# Fitting a nanobody to the helices and strands of an A/B barrel protein

A surface that mixes charged and nonpolar groups poses a problem for any binder. Covering nonpolar atoms is usually favorable, but covering a charge strips away water that must be replaced by a suitable partner. The target here, a bacterial stress-response A/B barrel domain-containing protein, presented such a mixture, with acidic, basic and hydrophobic side chains spread over helical and strand segments.

Target sequence: MFVHVVNFWLKKDLSEADRQKFVEGVKTLGNIESIKTFSVGPPAATDRPVIDRSYDFCELTVFDDAAGHDEYQVHPLHLKFIDDCKHLWEKVLIYDSESI

Starting nanobody sequence: EVQLVESGGRLVRTGGSLRLSCAASGRTSSVPVVGWFRQAPGKEREVVAAIVPASGTTWHADFVKGRFTISRDNAKNTVYLQMNSLKPEDTAVYYCAALADGEGTQIFSYWGQGTQVTVSS

Backbone model:
Amino acid sequence: MFVHVVNFWLKKDLSEADRQKFVEGVKTLGNIESIKTFSVGPPAATDRPVIDRSYDFCELTVFDDAAGHDEYQVHPLHLKFIDDCKHLWEKVLIYDSESI
Amino acid sequence: EVQLVESGGRLVRTGGSLRLSCAASGRTSSVPVVGWFRQAPGKEREVVAAIVPASGTTWHADFVKGRFTISRDNAKNTVYLQMNSLKPEDTAVYYCAALADGEGTQIFSYWGQGTQVTVSS
């Protein structure tokens, strides 16, 4: 399995409309057919010193392999999301891993 | 930073062929995706094709499947769009764009200035 995790920090002064635009945009990525598992949401209620809660949204996408991730990367929904929404975030942090 | 320069746009007749080039320069080693987009007068910009340069994985829009092919030459840092069986509906300014990592408020995508393709009947 190829696991792609993206943490987003949105700009601090976003309007509620712009925040909703990001939420609607990132949710469209779940329609990409190469994704085996999709989830997006804010930090869960868990709160321990080792838990980083500083991000605004965490996107999880799971693929069968790296080829599925490449198909996601070139997919028009992914390119549209970036074009429409990248100005809404100030930072991203990505963790890509493959199962052993 | 990445700089992109499109070339190859010109006037062609219906049924003709044309190859567009997108030459990249600068810090190109961090570019995960390159795409071709087009915008006709009065219409929204739309994605035509995209490629992952490292693996060669491609995607093409349904409206160009069988007619257009995206490809790359990594030695030249160049991505191509081969356009066959051209139709008047393909008339547009064609842009190449690169998604690249950035820091802080940097834009993650870079755009060329565009090249005009005109298809006459």

All structures and binding effects described here came from computation, and none was measured. Each candidate carried one substitution in the nanobody and was compared with the reference, meaning the best design up to that point.

In the starting model, the nanobody's CDR2 loop lay against target residues D70, V74 and P76, while CDR1 met Q73 and CDR3 reached L79 and I82. The nanobody framework also took part, with F37 against target L79, V47 against target P76, and R45 in a salt bridge with target D83.

## CDR2 and the acidic patch

The read on S55K was a probable large loss in affinity. The binder's small S55 had formed a hydrogen bond with target D70, whereas the lysine variant could not be placed reliably on the target. A lysine beside an aspartate looks attractive on paper, but a site within reach of a serine hydroxyl may leave little room for so long a side chain. The starting design remained the reference.

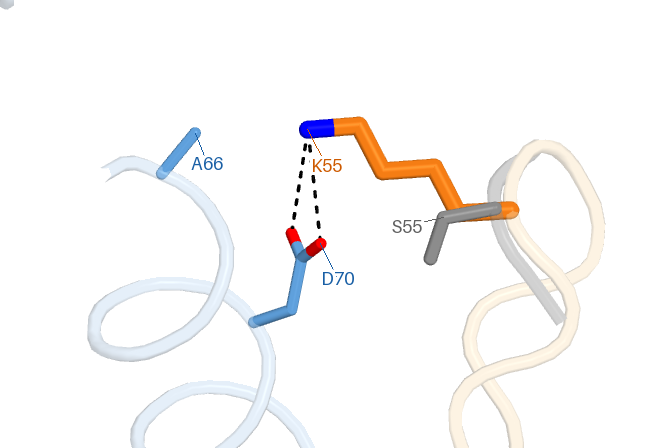
Close-up of S55K, with the old side chain in gray, the new one in orange, and target residues A66 and D70 in blue. Each close-up shows one of several predicted models, with close polar atoms joined by dashes; the description keeps to bonds found in a majority of the models.

With T57W, the predicted hold on the target loosened sharply. Binder T57 had rested against target D70, and with tryptophan there the complex had no dependable arrangement. The likeliest inference was that the indole ring was too bulky for a place occupied by a compact, branched residue. Threonine was kept.

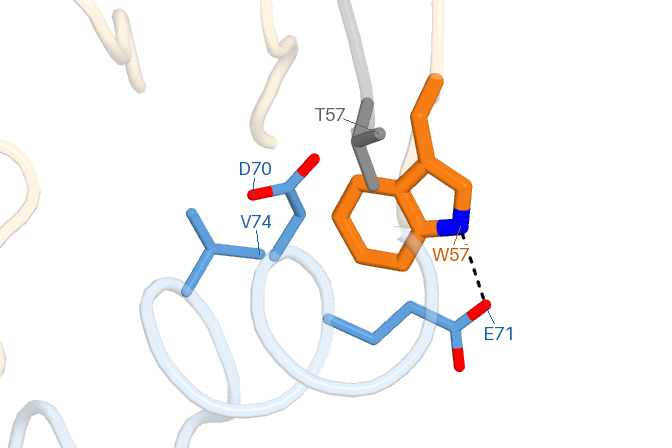
T57W shown with target residues D70, E71 and V74.

## The base of CDR3

S109K came next, and its computed affinity worsened. Binder S109 had only grazed target K86, and the lysine variant gave no trustworthy binding geometry. Repulsion between neighboring positive charges was a plausible cause, although there was no reliable structure in which to check it. The reference stayed as it was.

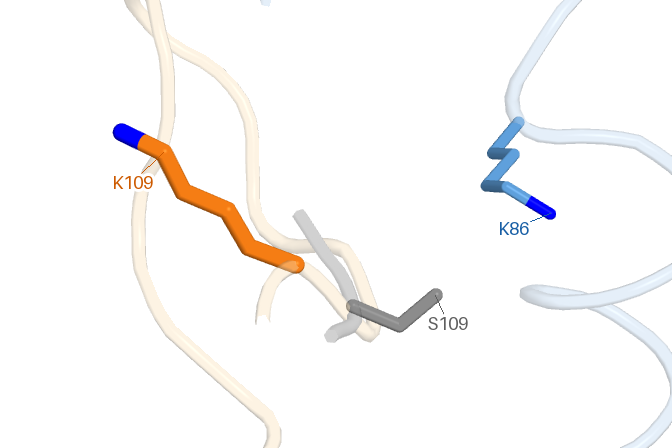
S109K shown with target residue K86.

For S109V, the prediction was a gain in affinity. The serine's glancing contact with target K86 gave way to a valine with no consistent partner on the target, and binder V47 lost its contact with target P76. These contacts did not explain the gain. Valine favors extended backbone conformations and might have steadied the base of the loop, but that was conjecture. S109V was carried forward in the new reference.

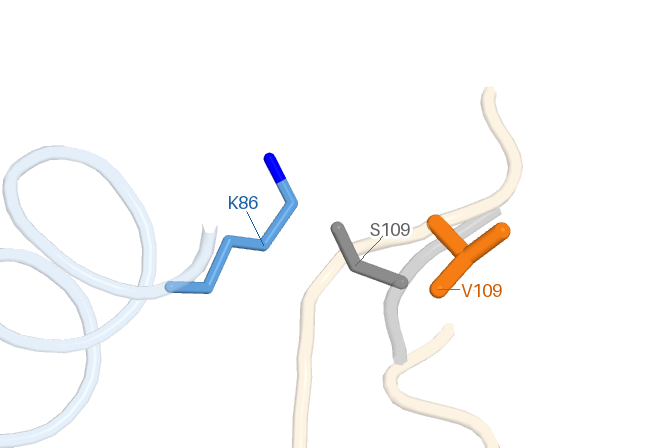
S109V beside target residue K86.

## The start of CDR2

With V52F, the modelled grip became far weaker. Binder V52 had sat against target D70, and the phenylalanine variant yielded no credible bound structure. As at binder positions 55 and 57, a much larger side chain near this aspartate fared badly, which suggested that CDR2 lay too close to the helix to accept such bulk. The substitution was dropped.

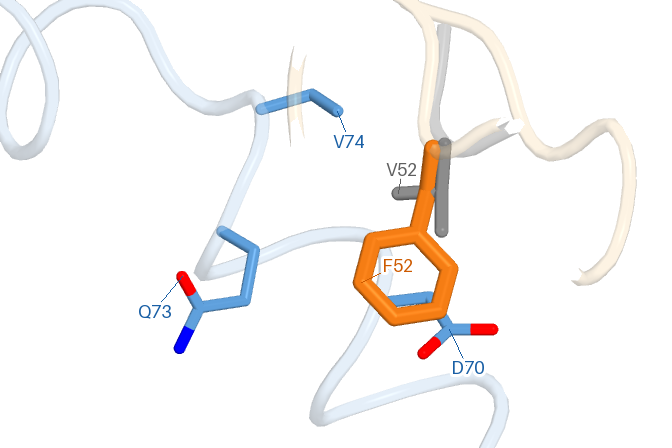
V52F with target residues D70, Q73 and V74.

## CDR3 from helix to strand

F108E was evaluated, and predicted affinity improved. The binder's phenylalanine had made only marginal contact with target K86, whereas the glutamate formed a salt bridge with it. A large nonpolar group that did little at the interface was thus exchanged for a complementary charge, the probable source of the gain. F108E joined S109V in the reference.

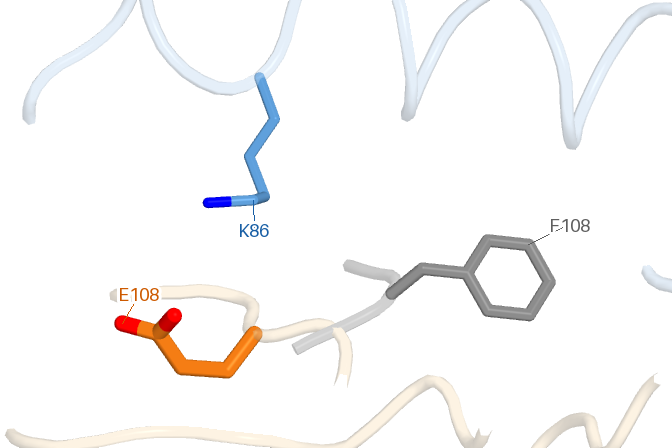
F108E and target residue K86, with the old binder laid onto the new pose.

The assessment of T105Y was a probable gain in affinity. Binder T105 had leaned on target K91 and shared a backbone-to-backbone hydrogen bond with target V92. Tyrosine preserved these interactions and extended to target L93, while binder L99 regained a contact with target I82 that had been present at the start. An aromatic ring can cover both a leucine and the hydrocarbon stem of a lysine, which may explain why it suited this strand. T105Y was carried forward.

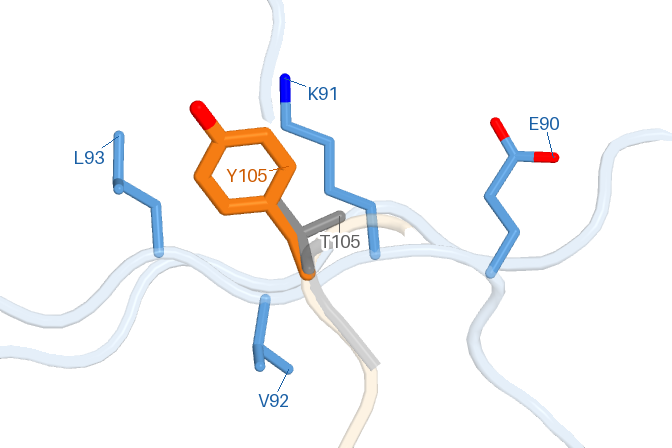
T105Y alongside target residues E90, K91, V92 and L93.

With Y105W, the expected hold on the target was essentially unchanged. Like tyrosine, tryptophan covered target K91 and L93 and kept the backbone hydrogen bond to target V92. Binder Q106 also gained a hydrogen bond to target W89, without evident net benefit. Either aromatic side chain seemed large enough for the available surface, and the reference retained Y105.

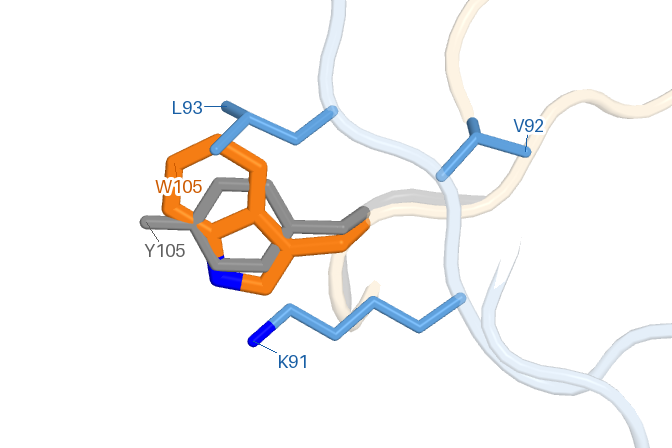
Y105W alongside target residues K91, V92 and L93.

Q106Y followed, and modelled affinity worsened. The binder's glutamine had lain against target E90 and hydrogen-bonded to its backbone. Tyrosine still touched E90, reached target W89, and bonded to the backbone of target K86 instead. Its neighbors, however, lost their own links to K86, namely the backbone hydrogen bond from binder I107 and the salt bridge from binder E108. The new local contacts apparently did not repay that disturbance, so Q106 stayed.

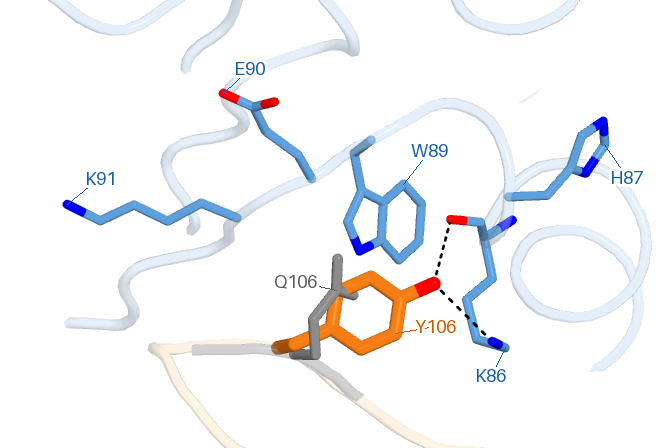
Q106Y among target residues K86, H87, W89, E90 and K91.

The read on I107T was a likely loss in affinity. The binder's backbone hydrogen bond to target K86 survived, but the side-chain contact with target V92 disappeared. Threonine branches like isoleucine but is shorter and more polar, so it was probably a poorer cover for the hydrophobic valine. The reference kept I107.

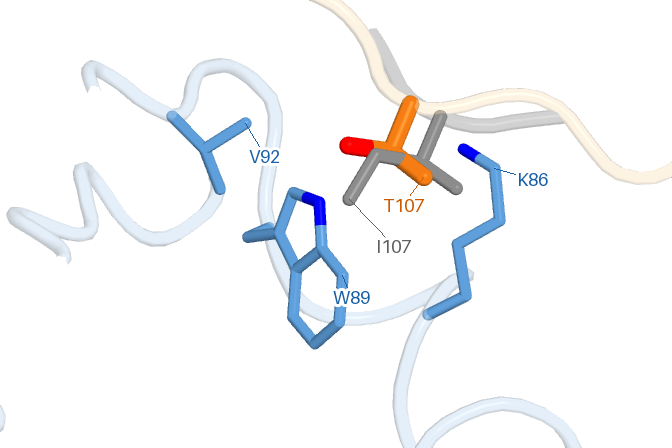
I107T with target residues K86, W89 and V92.

## The loops over the helical face

With T57I, the computed hold stayed about the same. In the reference, binder T57 touched target D70 and E71 and donated a hydrogen bond to D70. Isoleucine gave up that bond, stayed against both acidic residues, and added target A67, so extra packing may have offset the lost polar interaction. Taken with T57W, this suggested that compact size mattered more here than the hydroxyl. T57 was retained.

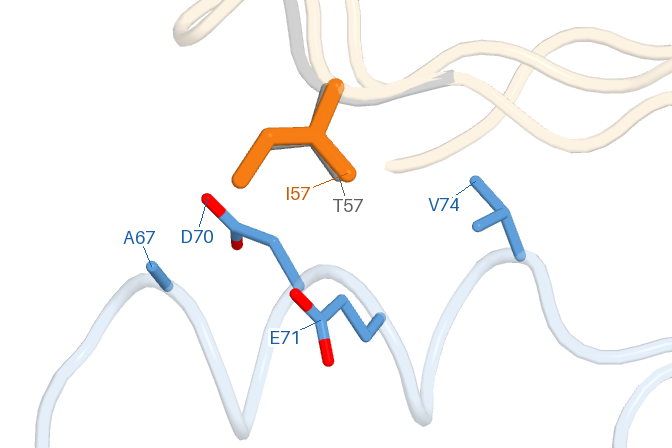
T57I with target residues A67, D70, E71 and V74.

L99V was evaluated, and predicted affinity was maintained. The binder's leucine and the shorter valine each rested against target I82. Trimming the side chain thus removed no contact partner, which was consistent with the neutral result. The reference kept leucine.

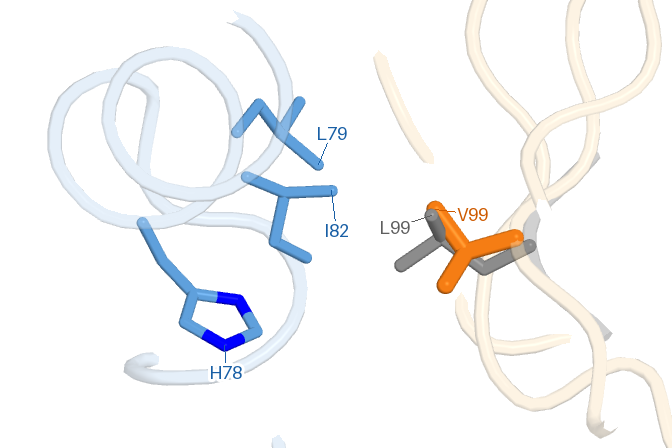
L99V near target residues H78, L79 and I82.

For P32T, the prediction was no real difference. Proline and threonine alike only brushed target Q73, and the loss of packing between binder Q106 and target E90 carried no apparent net cost. This CDR1 position seemed to be peripheral to the interface. The substitution was not carried forward.

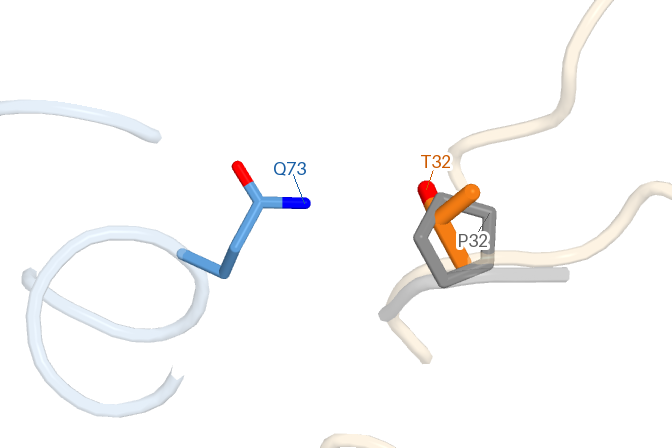
P32T near target residue Q73.

With V33N, the modelled hold loosened greatly. Binder V33 had nestled against target Q73, and asparagine formed a hydrogen bond with it instead. Elsewhere, binder V47 gained contact with target L79 and binder V52 with target V74, but the salt bridge from binder E108 to target K86 was lost. An amide must shed water to enter an interface, and a new hydrogen bond need not repay that cost. The distant changes also hinted that the nanobody had shifted. V33 stayed in the reference.

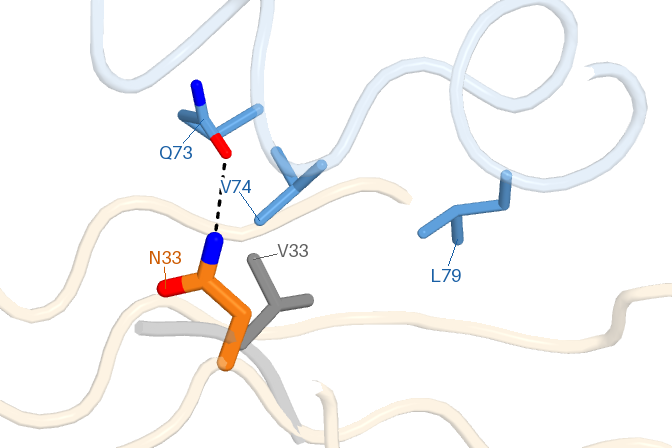
V33N with target residues Q73, V74 and L79.

L99F came next, and computed affinity improved. Where the reference's leucine touched target I82, phenylalanine spanned both L79 and I82. Binder I107 also gained contact with target W89, although it lost its backbone hydrogen bond to target K86, and binder Q106 no longer packed against target E90. Since valine had merely matched leucine, the ring's wider reach across these hydrophobic helix residues was a reasonable explanation. L99F entered the reference.

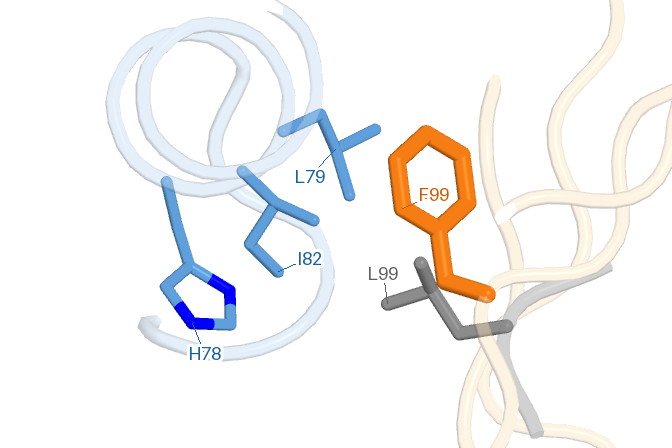
L99F near target residues H78, L79 and I82.

The read on V52N was a probable loss in affinity. The binder's valine had fitted against target D70, and asparagine replaced that packing with a hydrogen bond. As with V33N, the bond may have been worth less than the close fit and the hydration given up for it. With phenylalanine also disfavored, this position appeared to prefer a side chain that was both small and nonpolar. Valine was kept.

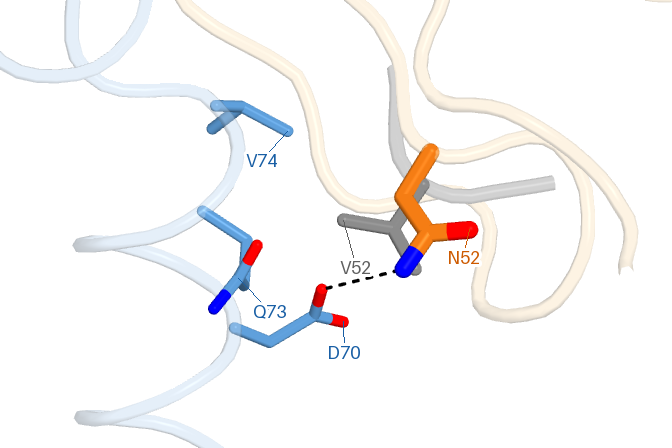
V52N with target residues D70, Q73 and V74.

## The interface as a whole

The best design carried L99F/T105Y/F108E/S109V. It was predicted to bind far better than the starting nanobody, and its interface was modelled with confidence. All of its substitutions lay in CDR3, and in this model binder V109 did rest against target K86.

Final nanobody sequence: EVQLVESGGRLVRTGGSLRLSCAASGRTSSVPVVGWFRQAPGKEREVVAAIVPASGTTWHADFVKGRFTISRDNAKNTVYLQMNSLKPEDTAVYYCAAFADGEGYQIEVYWGQGTQVTVSS

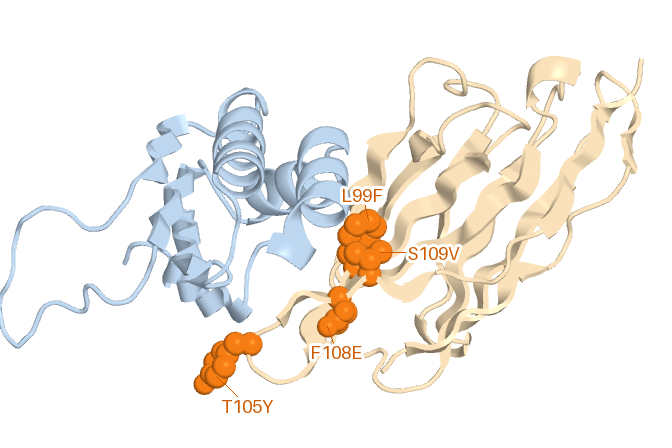
The whole final complex, with the target in pale blue, the binder in pale orange, and the side chains that differ from the start as orange spheres.

In CDR3, the predictions favored covering the target's hydrophobic residues and complementing its charge. That meant phenylalanine at binder position 99 over target L79 and I82, tyrosine or tryptophan at 105 over target K91 and L93, and isoleucine at 107 against target W89 and V92. Hydrogen bonds from the binder's backbone at 105 and from its Q106 tied the loop to the backbone of the target strand. Near target K86, the preferred binder residues were glutamate at 108 and valine at 109, while lysine at 109, tyrosine at 106 and threonine at 107 were disfavored.

Around target D70, Q73 and V74, the predictions favored compact binder side chains: valine at 33 and 52, serine at 55, and threonine or isoleucine at 57. Binder A50 and W59 completed the contact with target V74, and W59 also met target P76, although neither was varied. On this evidence, the changes to avoid on this side of the interface were long or bulky residues near target D70 and the exchange of a well-fitted valine for asparagine, even when it offered a new hydrogen bond.